Designing a minibinder for a gammaproteobacterial thioesterase

How can one small protein satisfy both the edge of a beta sheet and the helix beside it? This site on a thioesterase from Gammaproteobacteria presents backbone groups that need hydrogen bonds, next to a surface where oily and charged side chains mingle. All structures and outcomes here come from computation, and none has been measured.

The target sequence: MDALGHLNNVVYYRYAETARIHYLEKLGMFNKQSFLVLAQASCKYILPVVYPETLQIGVRCKKIGTTSIVFEYLFYSQQQQKTVATAQAVVVNLDKETNKSKPWSEQQRQDVFALEQTVNHIPEH

The starting binder, 79 residues long: MSSFPNRMRIDKKFGGYLFVQLTITSPADEAAFERIQKIARKLARKGDIEQFEAVLALQDNGEYDEEMLDNLERALENQ

Folding the sequences together gives this model.
Amino acid sequence: MDALGHLNNVVYYRYAETARIHYLEKLGMFNKQSFLVLAQASCKYILPVVYPETLQIGVRCKKIGTTSIVFEYLFYSQQQQKTVATAQAVVVNLDKETNKSKPWSEQQRQDVFALEQTVNHIPEH
Amino acid sequence: MSSFPNRMRIDKKFGGYLFVQLTITSPADEAAFERIQKIARKLARKGDIEQFEAVLALQDNGEYDEEMLDNLERALENQ
């Protein structure tokens, strides 16, 4: 809780991570050979939020590169019936053994496009 | 057997997004979410997908307490 009794702005990064984890789990992208590292993140705070709250956290792949994904987030407050924040994050696919970036497999890329197609969205690529 | 709850749903109101719902009733819930996410990241890095899914289900359902989180954290630290 911040000094004004509102939801602390920094926690939106954790909530974005929660949505990203569910997104990636739906794609089955967790394994012992690789992991995703957060390379960059930003957040735009639009409206303050107070407890209790139910947030609808929208997540999508804005862009998929060779070794990276740019995730885009929208935070919708049920209590206020408004978007209260937006965010972006860049994640990089790393090889656990070498600690070097690792290309997405063709299957991983196709799985991303297929998931995004269920919401009528085409990531930049 | 526990399974990873599918919390993502299509919401046409905003178009182009998959949505996850998160209910936060107090600052204590926020602290618990931080602990749970750290545990889940460690499990995911190890490839322990069954326990990873079980931990996320605890978060989604609010079915956790301090002792459970303490035990999970301690078990991961001893590896």
């Amino acid at each position: 809780m911040d000094a004004l009794g509102h939801l602390n702005n920094v926690v939106y990064y954790r909530y974005a991570e929660t949505a990203r984890i569910h997104y990636l789990e739906k794609l089955g992208m967790f394994n012992k050979q690789s992991f995703l590292v957060l390379a960059q993140a930003s957040c735009k705070y639009i409206l303050p939020v107070v407890y209790p709250e139910t947030l609808q956290i929208g997540v999508r792949c804005k862009k998929i590169g060779t070794t990276s994904i740019v995730f885009e987030y929208l935070f919708y407050s049920q209590q206020q019936q408004k978007t209260v924040a937006t965010a972006q994050a860049v994640v990089v696919n790393l090889d656990k053994e070498t600690n070097k970036s690792k290309p997405w497999s063709e299957q991983q890329r196709q799985d991303v496009f297929a998931l995004e197609q269920t919401v009528n969205h085409i990531p930049e690529h | 057997m526990s399974s990873f709850p599918n919390r993502m749903r299509i919401d046409k109101k905003f178009g182009g997004y998959l949505f996850v719902q998160l209910t936060i009733t107090s600052p204590a819930d926020e602290a618990a979410f931080e602990r749970i996410q750290k545990i889940a990241r460690k499990l995911a890095r190890k490839g322990d997908i069954e326990q990873f899914e079980a931990v996320l289900a605890l978060q989604d359902n609010g079915e956790y307490d301090e002792e459970m989180l303490d035990n999970l954290e301690r078990a991961l630290e001893n590896q």

The binder pairs its second strand with the target's sheet and rests two helices against the neighboring surface. Each round alters the best design so far, called the parent, and is compared with it.

What happens when Q59N shortens an amide in the binder's second helix, where Gln59 only grazes target Thr18 and His22? The change is computed to be unfavorable. The variant has no reliable placement on the target, and such faint original contacts do not explain why.

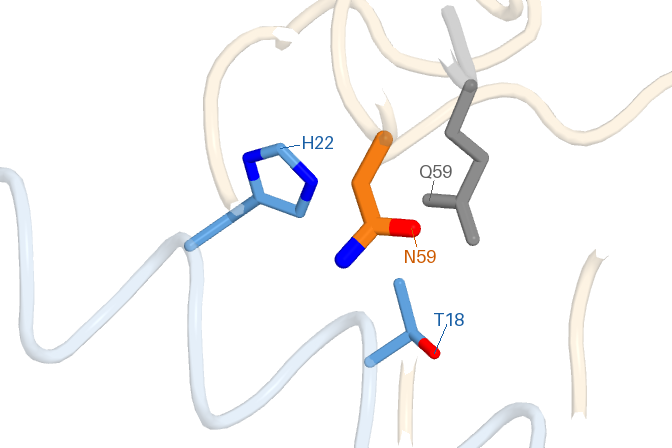
Q59N is shown with the old side chain in gray, the new one in orange, and target Thr18 and His22 in blue. Throughout, dashed lines are the polar contacts of just the one model drawn; some don't hold up in repeat predictions, and the text doesn't count them.

How about S26I, in a binder loop where serine brushes target Tyr51? It is computed to be strongly unfavorable, with the binding arrangement left uncertain. The loop may not accommodate a bulky side chain that branches near the backbone.

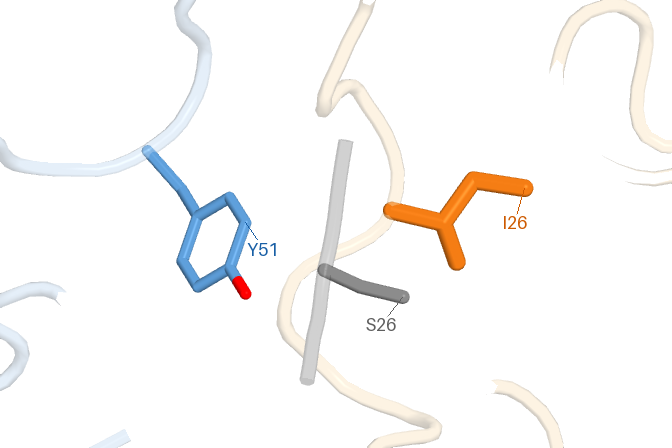
S26I is shown beside target Tyr51.

Binder Gly16, also in a loop, makes a backbone hydrogen bond with target Val119. What does G16K do? The result is computed to be unfavorable, and no dependable complex emerges. Glycine reaches backbone angles that other residues resist, and this loop may need them.

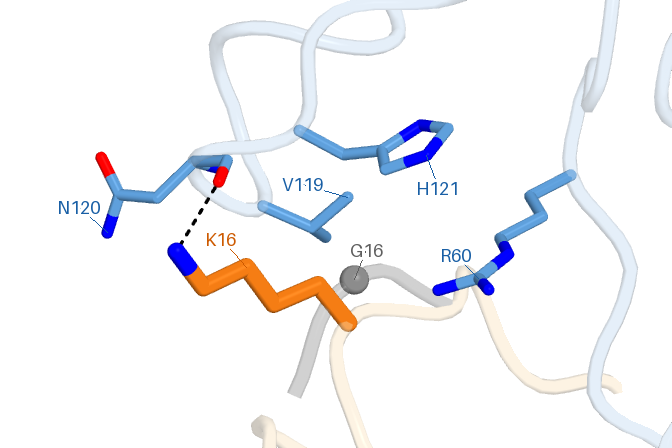
G16K is shown with target Arg60, Val119, Asn120 and His121.

In the binder's first helix, Glu30 touches target Val11 and forms a salt bridge with target Arg14. What follows when E30M removes the charge? This is computed to be unfavorable. Methionine lies against target Leu7, Val11 and Tyr15, but the bridge is gone and binder Arg41 now sits near target Arg14. The added packing probably cannot repay the poorer balance of charge.

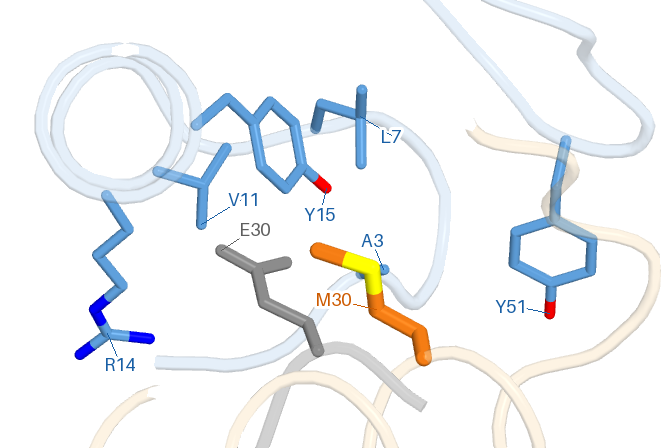
E30M is shown with target residues including Leu7, Val11, Arg14 and Tyr15.

Does R7N matter, given that binder Arg7 sits in a loop without lasting contact with the target? It does, and is computed to be unfavorable. Asparagine just reaches target His22, while binder Leu56 loses target Ile21. A shift in seating may be responsible, though the local contacts offer no clear cause.

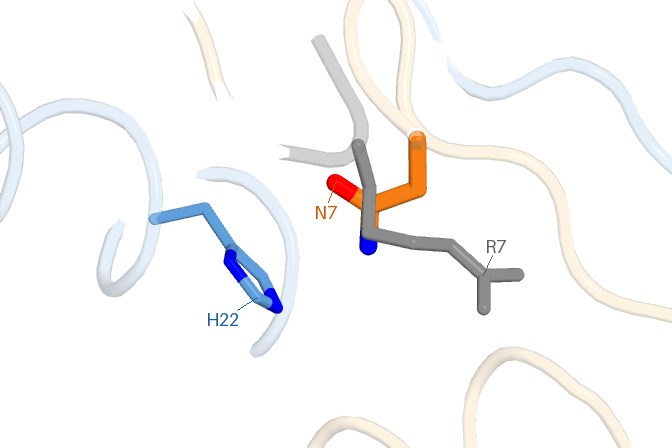
R7N is shown near target His22.

What if F14W enlarges a binder loop ring that rests on target Leu74 and Tyr76? The effect is computed to be about neutral, so the parent stays. Tryptophan keeps the same partners, and binder Phe33 picks up target Arg14. Either ring seems to fit.

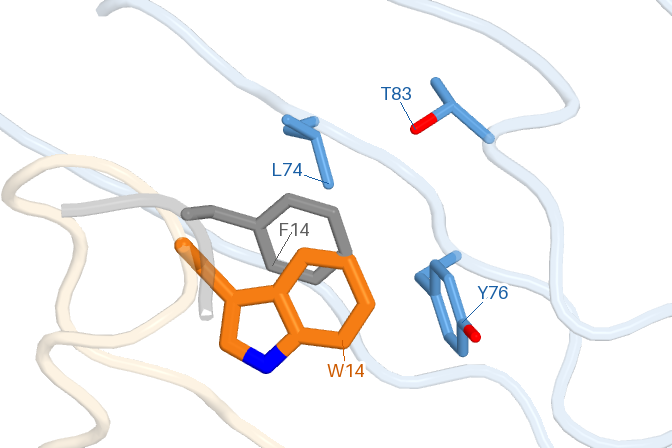
F14W is shown with target Leu74, Tyr76 and Thr83.

Leu56, in the binder's second helix, leans on target Ile21. How does L56N fare? It is computed to be unfavorable, and the variant cannot be placed with confidence. A polar amide is probably a poor substitute for leucine against a hydrocarbon side chain.

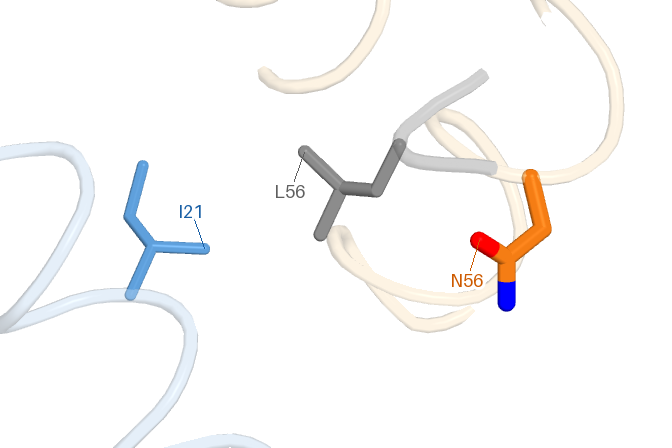
L56N is shown by target Ile21, with the variant laid onto the parent's pose.

On the binder's pairing strand, Gln21 touches target Thr54 and hydrogen bonds to target Gln56. What comes of Q21R? The exchange is computed to be unfavorable. Arginine keeps the threonine contact but loses the glutamine. An amide can both donate and accept hydrogen bonds, which may suit this spot better than a long, charged donor.

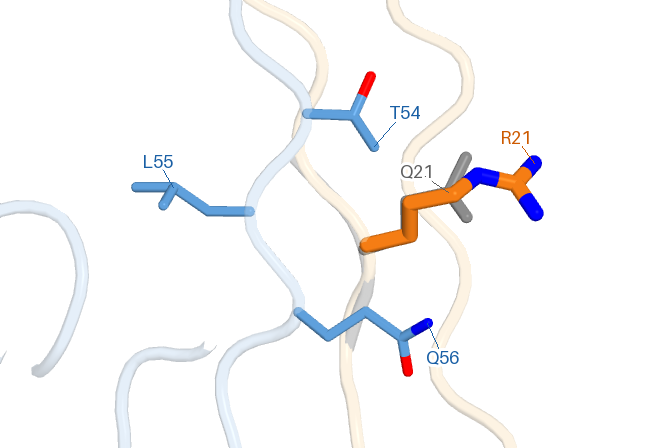
Q21R is shown with target Thr54, Leu55 and Gln56.

What about L18F/P27E/K46R? Binder Leu18 nestles among target Tyr23, Leu115 and Val119, binder Pro27 meets target Met1 and Tyr51, and binder Lys46 has no regular partner. The set is computed to be roughly neutral and is not kept. The phenylalanine adds target Glu116, the glutamate retains only target Met1, and the arginine skims target Lys32. Elsewhere, binder Glu30 trades its salt bridge for packing and binder Ile49 leaves target Phe30, so gains and losses may cancel.

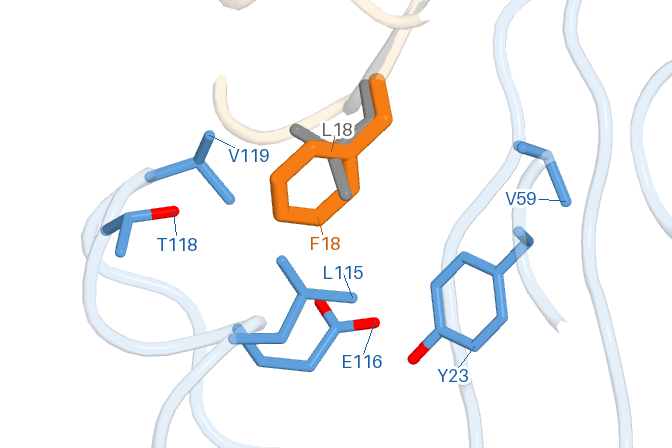
L18F is shown with target residues including Tyr23, Leu115, Glu116 and Val119.

And L18V/F52Y/E53V? Besides that same leucine, it replaces binder Phe52, which covers target Ile21 and Phe30, and binder Glu53, which lies near the like charge of target Glu25. Together these are computed to be unfavorable, with no trustworthy geometry. Valine may underfill the pocket, or the tyrosine hydroxyl may suit its oily surroundings poorly, but the effects cannot be separated.

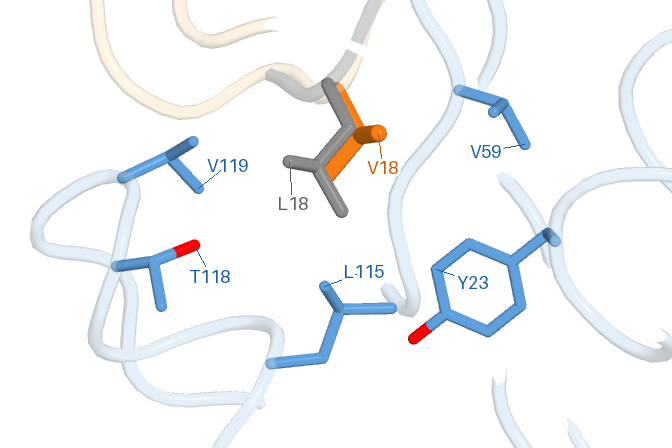
L18V is shown with target residues including Tyr23, Leu115 and Val119.

What does G16W do at the glycine whose backbone bonds to target Val119? Tryptophan is computed to be unfavorable here, and its position remains unresolved. Since two very different side chains both set the design back, the likely issue is room or backbone shape.

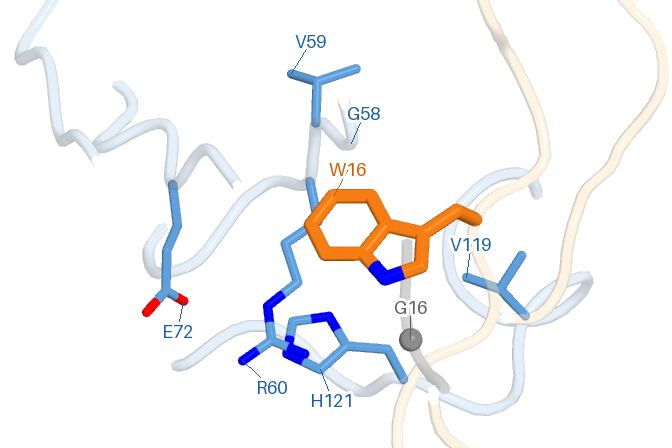
G16W is shown on the parent's pose, with target residues including Arg60, Glu72 and Val119.

Asp11, on the binder's first strand, makes no sustained contact with the target. Does D11I make a difference? It is computed to be favorable and becomes the parent. Isoleucine settles against target Gln56. Binder Met8 gains target Thr18, binder Glu30 gains target Tyr51, and binder Gln37 hydrogen bonds to target Arg14, although binder Glu34 loses its salt bridge. Isoleucine favors strands far more than aspartate does, so it may steady the sheet as well as add contact.

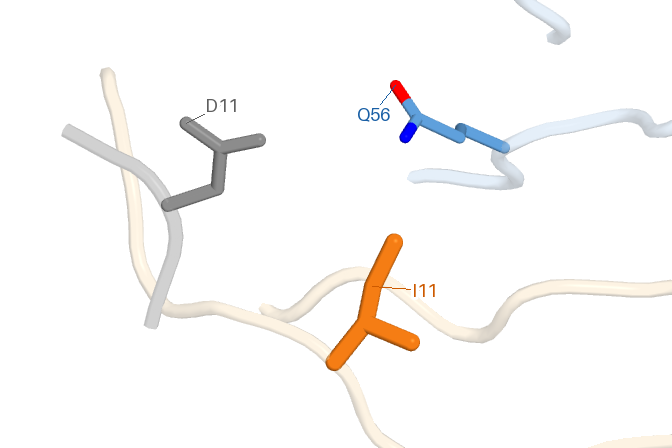
D11I is shown by target Gln56, with the old binder laid onto the new pose.

How does this parent respond to K13R/L22M/E30P? Binder Lys13 now touches target Thr118 and Val119, and binder Leu22 touches target Tyr15 and Ile57. Binder Glu30 bonds to target Arg14 and Tyr15 while resting on target Val11 and Tyr51. The combination is computed to be strongly unfavorable and yields no credible complex. Proline cannot make glutamate's polar bonds and may distort the helix, but the other changes could share the blame.

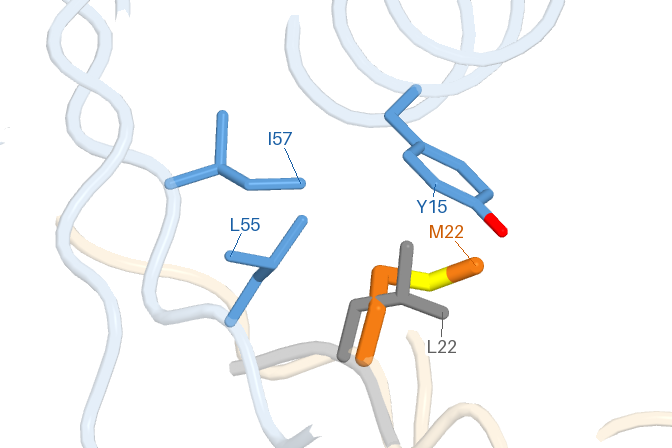
L22M is shown with target Tyr15, Leu55 and Ile57.

Binder Phe19 lies across target Gln56, Ile57, Gly58 and Leu74. What happens with F19T, a smaller residue common in strands? The swap is computed to be unfavorable. Threonine reaches only target Gln56, and several contacts shift elsewhere. The ring probably fills the space above the target's glycine, which threonine cannot span.

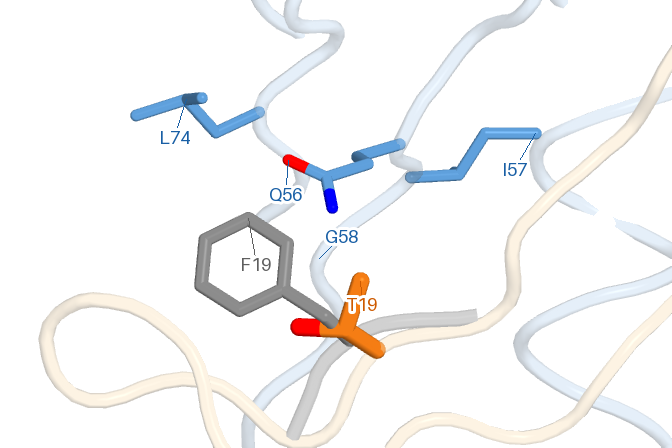
F19T is shown with target Gln56, Ile57, Gly58 and Leu74.

What would you expect from K13V/G15Q/R45Q? Binder Lys13 rests on target Thr118 and Val119, binder Gly15 brushes target Arg60, and the backbone of binder Arg45 bonds to target Lys96. The trio is computed to be favorable and is carried forward. The valine has no settled partner, and binder Gln15 still only grazes target Arg60. Binder Gln45 keeps the backbone bond, meets target Phe35 and hydrogen bonds to the backbone of target Leu36.

Elsewhere, binder Lys46 also bonds to target Lys96, and binder Asp48 and Glu34 form salt bridges with target Lys32 and Arg14 respectively, though some packing is lost. The network around binder Gln45 is a plausible cause, but no variant tests it alone.

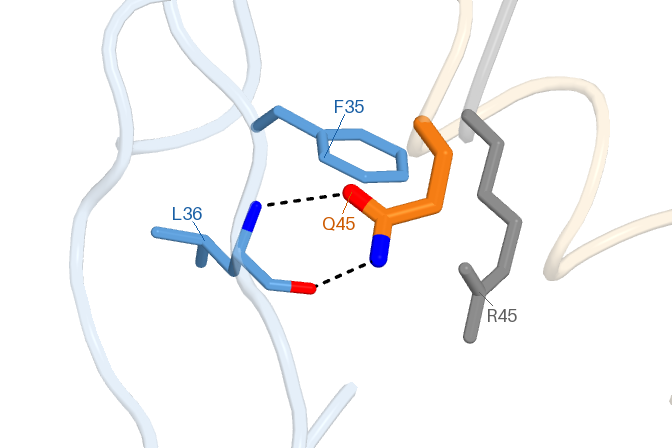
R45Q is shown with target Phe35 and Leu36.

Binder Leu56 now lies against target His22 and Glu25. With these polar neighbors, how does L56S do? It is computed to be strongly unfavorable. Serine scarcely reaches the histidine, and despite some new contacts elsewhere, binder Gln45 loses target Phe35 and Leu36. Taken with L56N, this suggests that leucine's nonpolar bulk helps seat the helices.

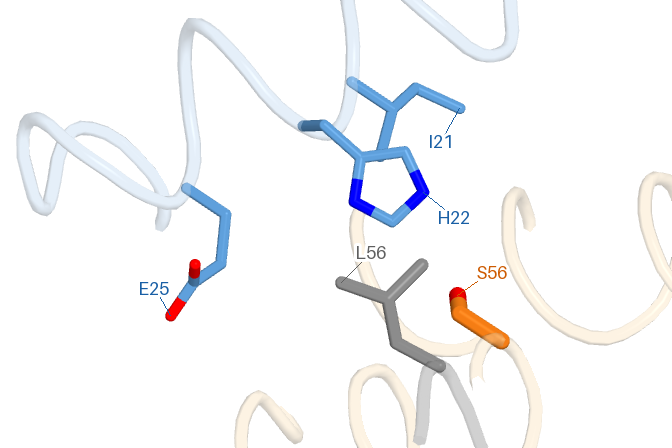
L56S is shown with target Ile21, His22 and Glu25.

Binder Glu34 lies along target Arg14 and pairs with its charge. What does E34F bring? The change is computed to be favorable and joins the parent. The ring contacts target Val11, Arg14 and Tyr15. Binder Glu30 also gives up its salt bridge while gaining a hydrogen bond to target Tyr51, and binder Gln21 bonds to target Gln56. Covering this partly oily patch appears to be worth more than the ion pairs.

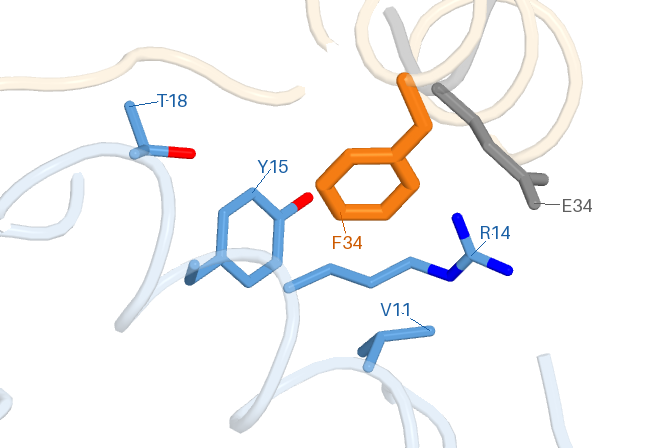
E34F is shown with target Val11, Arg14, Tyr15 and Thr18.

Where does F19T/I24F/I49Y lead? Binder Phe19 spans the target's sheet around Gly58, binder Ile24 touches target Tyr15, Tyr51 and Leu55, and binder Ile49 touches target Phe30. The set is computed to be unfavorable. Threonine again keeps only target Gln56, the new phenylalanine loses target Leu55, and the tyrosine adds target Asn31 and Lys32. F19T was costly alone and probably contributes, while the separate effects of the other two are unknown.

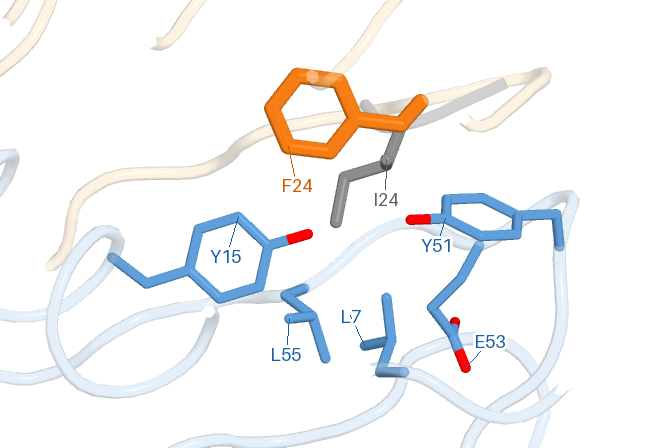
I24F is shown with target residues including Tyr15, Tyr51 and Leu55.

The best design overall carries D11I/K13V/G15Q/E34F/R45Q. It is computed to be far more favorable than the start, with a confidently predicted interface.

Its sequence: MSSFPNRMRIIKVFQGYLFVQLTITSPADEAAFFRIQKIARKLAQKGDIEQFEAVLALQDNGEYDEEMLDNLERALENQ

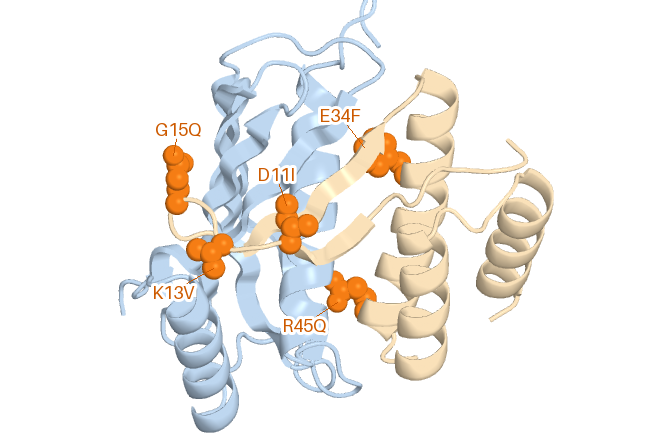
The final complex is shown with the target in pale blue, the binder in pale orange, and side chains that differ from the start as orange spheres.

So what does this target want? The predictions favor a paired strand in which binder Leu18, Val20, Leu22 and Ile24 make backbone bonds to target Val59, Ile57, Leu55 and Glu53, with their nonpolar side chains against the target's helices. On the strand's other face, they favor an aromatic ring at binder position 19 over target Gly58 and an amide at position 21 by target Gln56, which the isoleucine at binder position 11 also reaches.

Along the binder's helices, they favor a ring at position 34 against target Val11, Arg14 and Tyr15, a hydrogen-bonding glutamate at 30, and leucine at 56. Glutamine at 45 and nonpolar residues at 49 and 52, beside target Phe30, belong to the best design but were tested only in combinations. The predictions argue against a large side chain in place of binder Gly16, isoleucine in place of binder Ser26, and small polar residues at binder positions 19 and 56. They also caution against treating binder Arg7 and Gln59 as free to change merely because they touch so little of the target.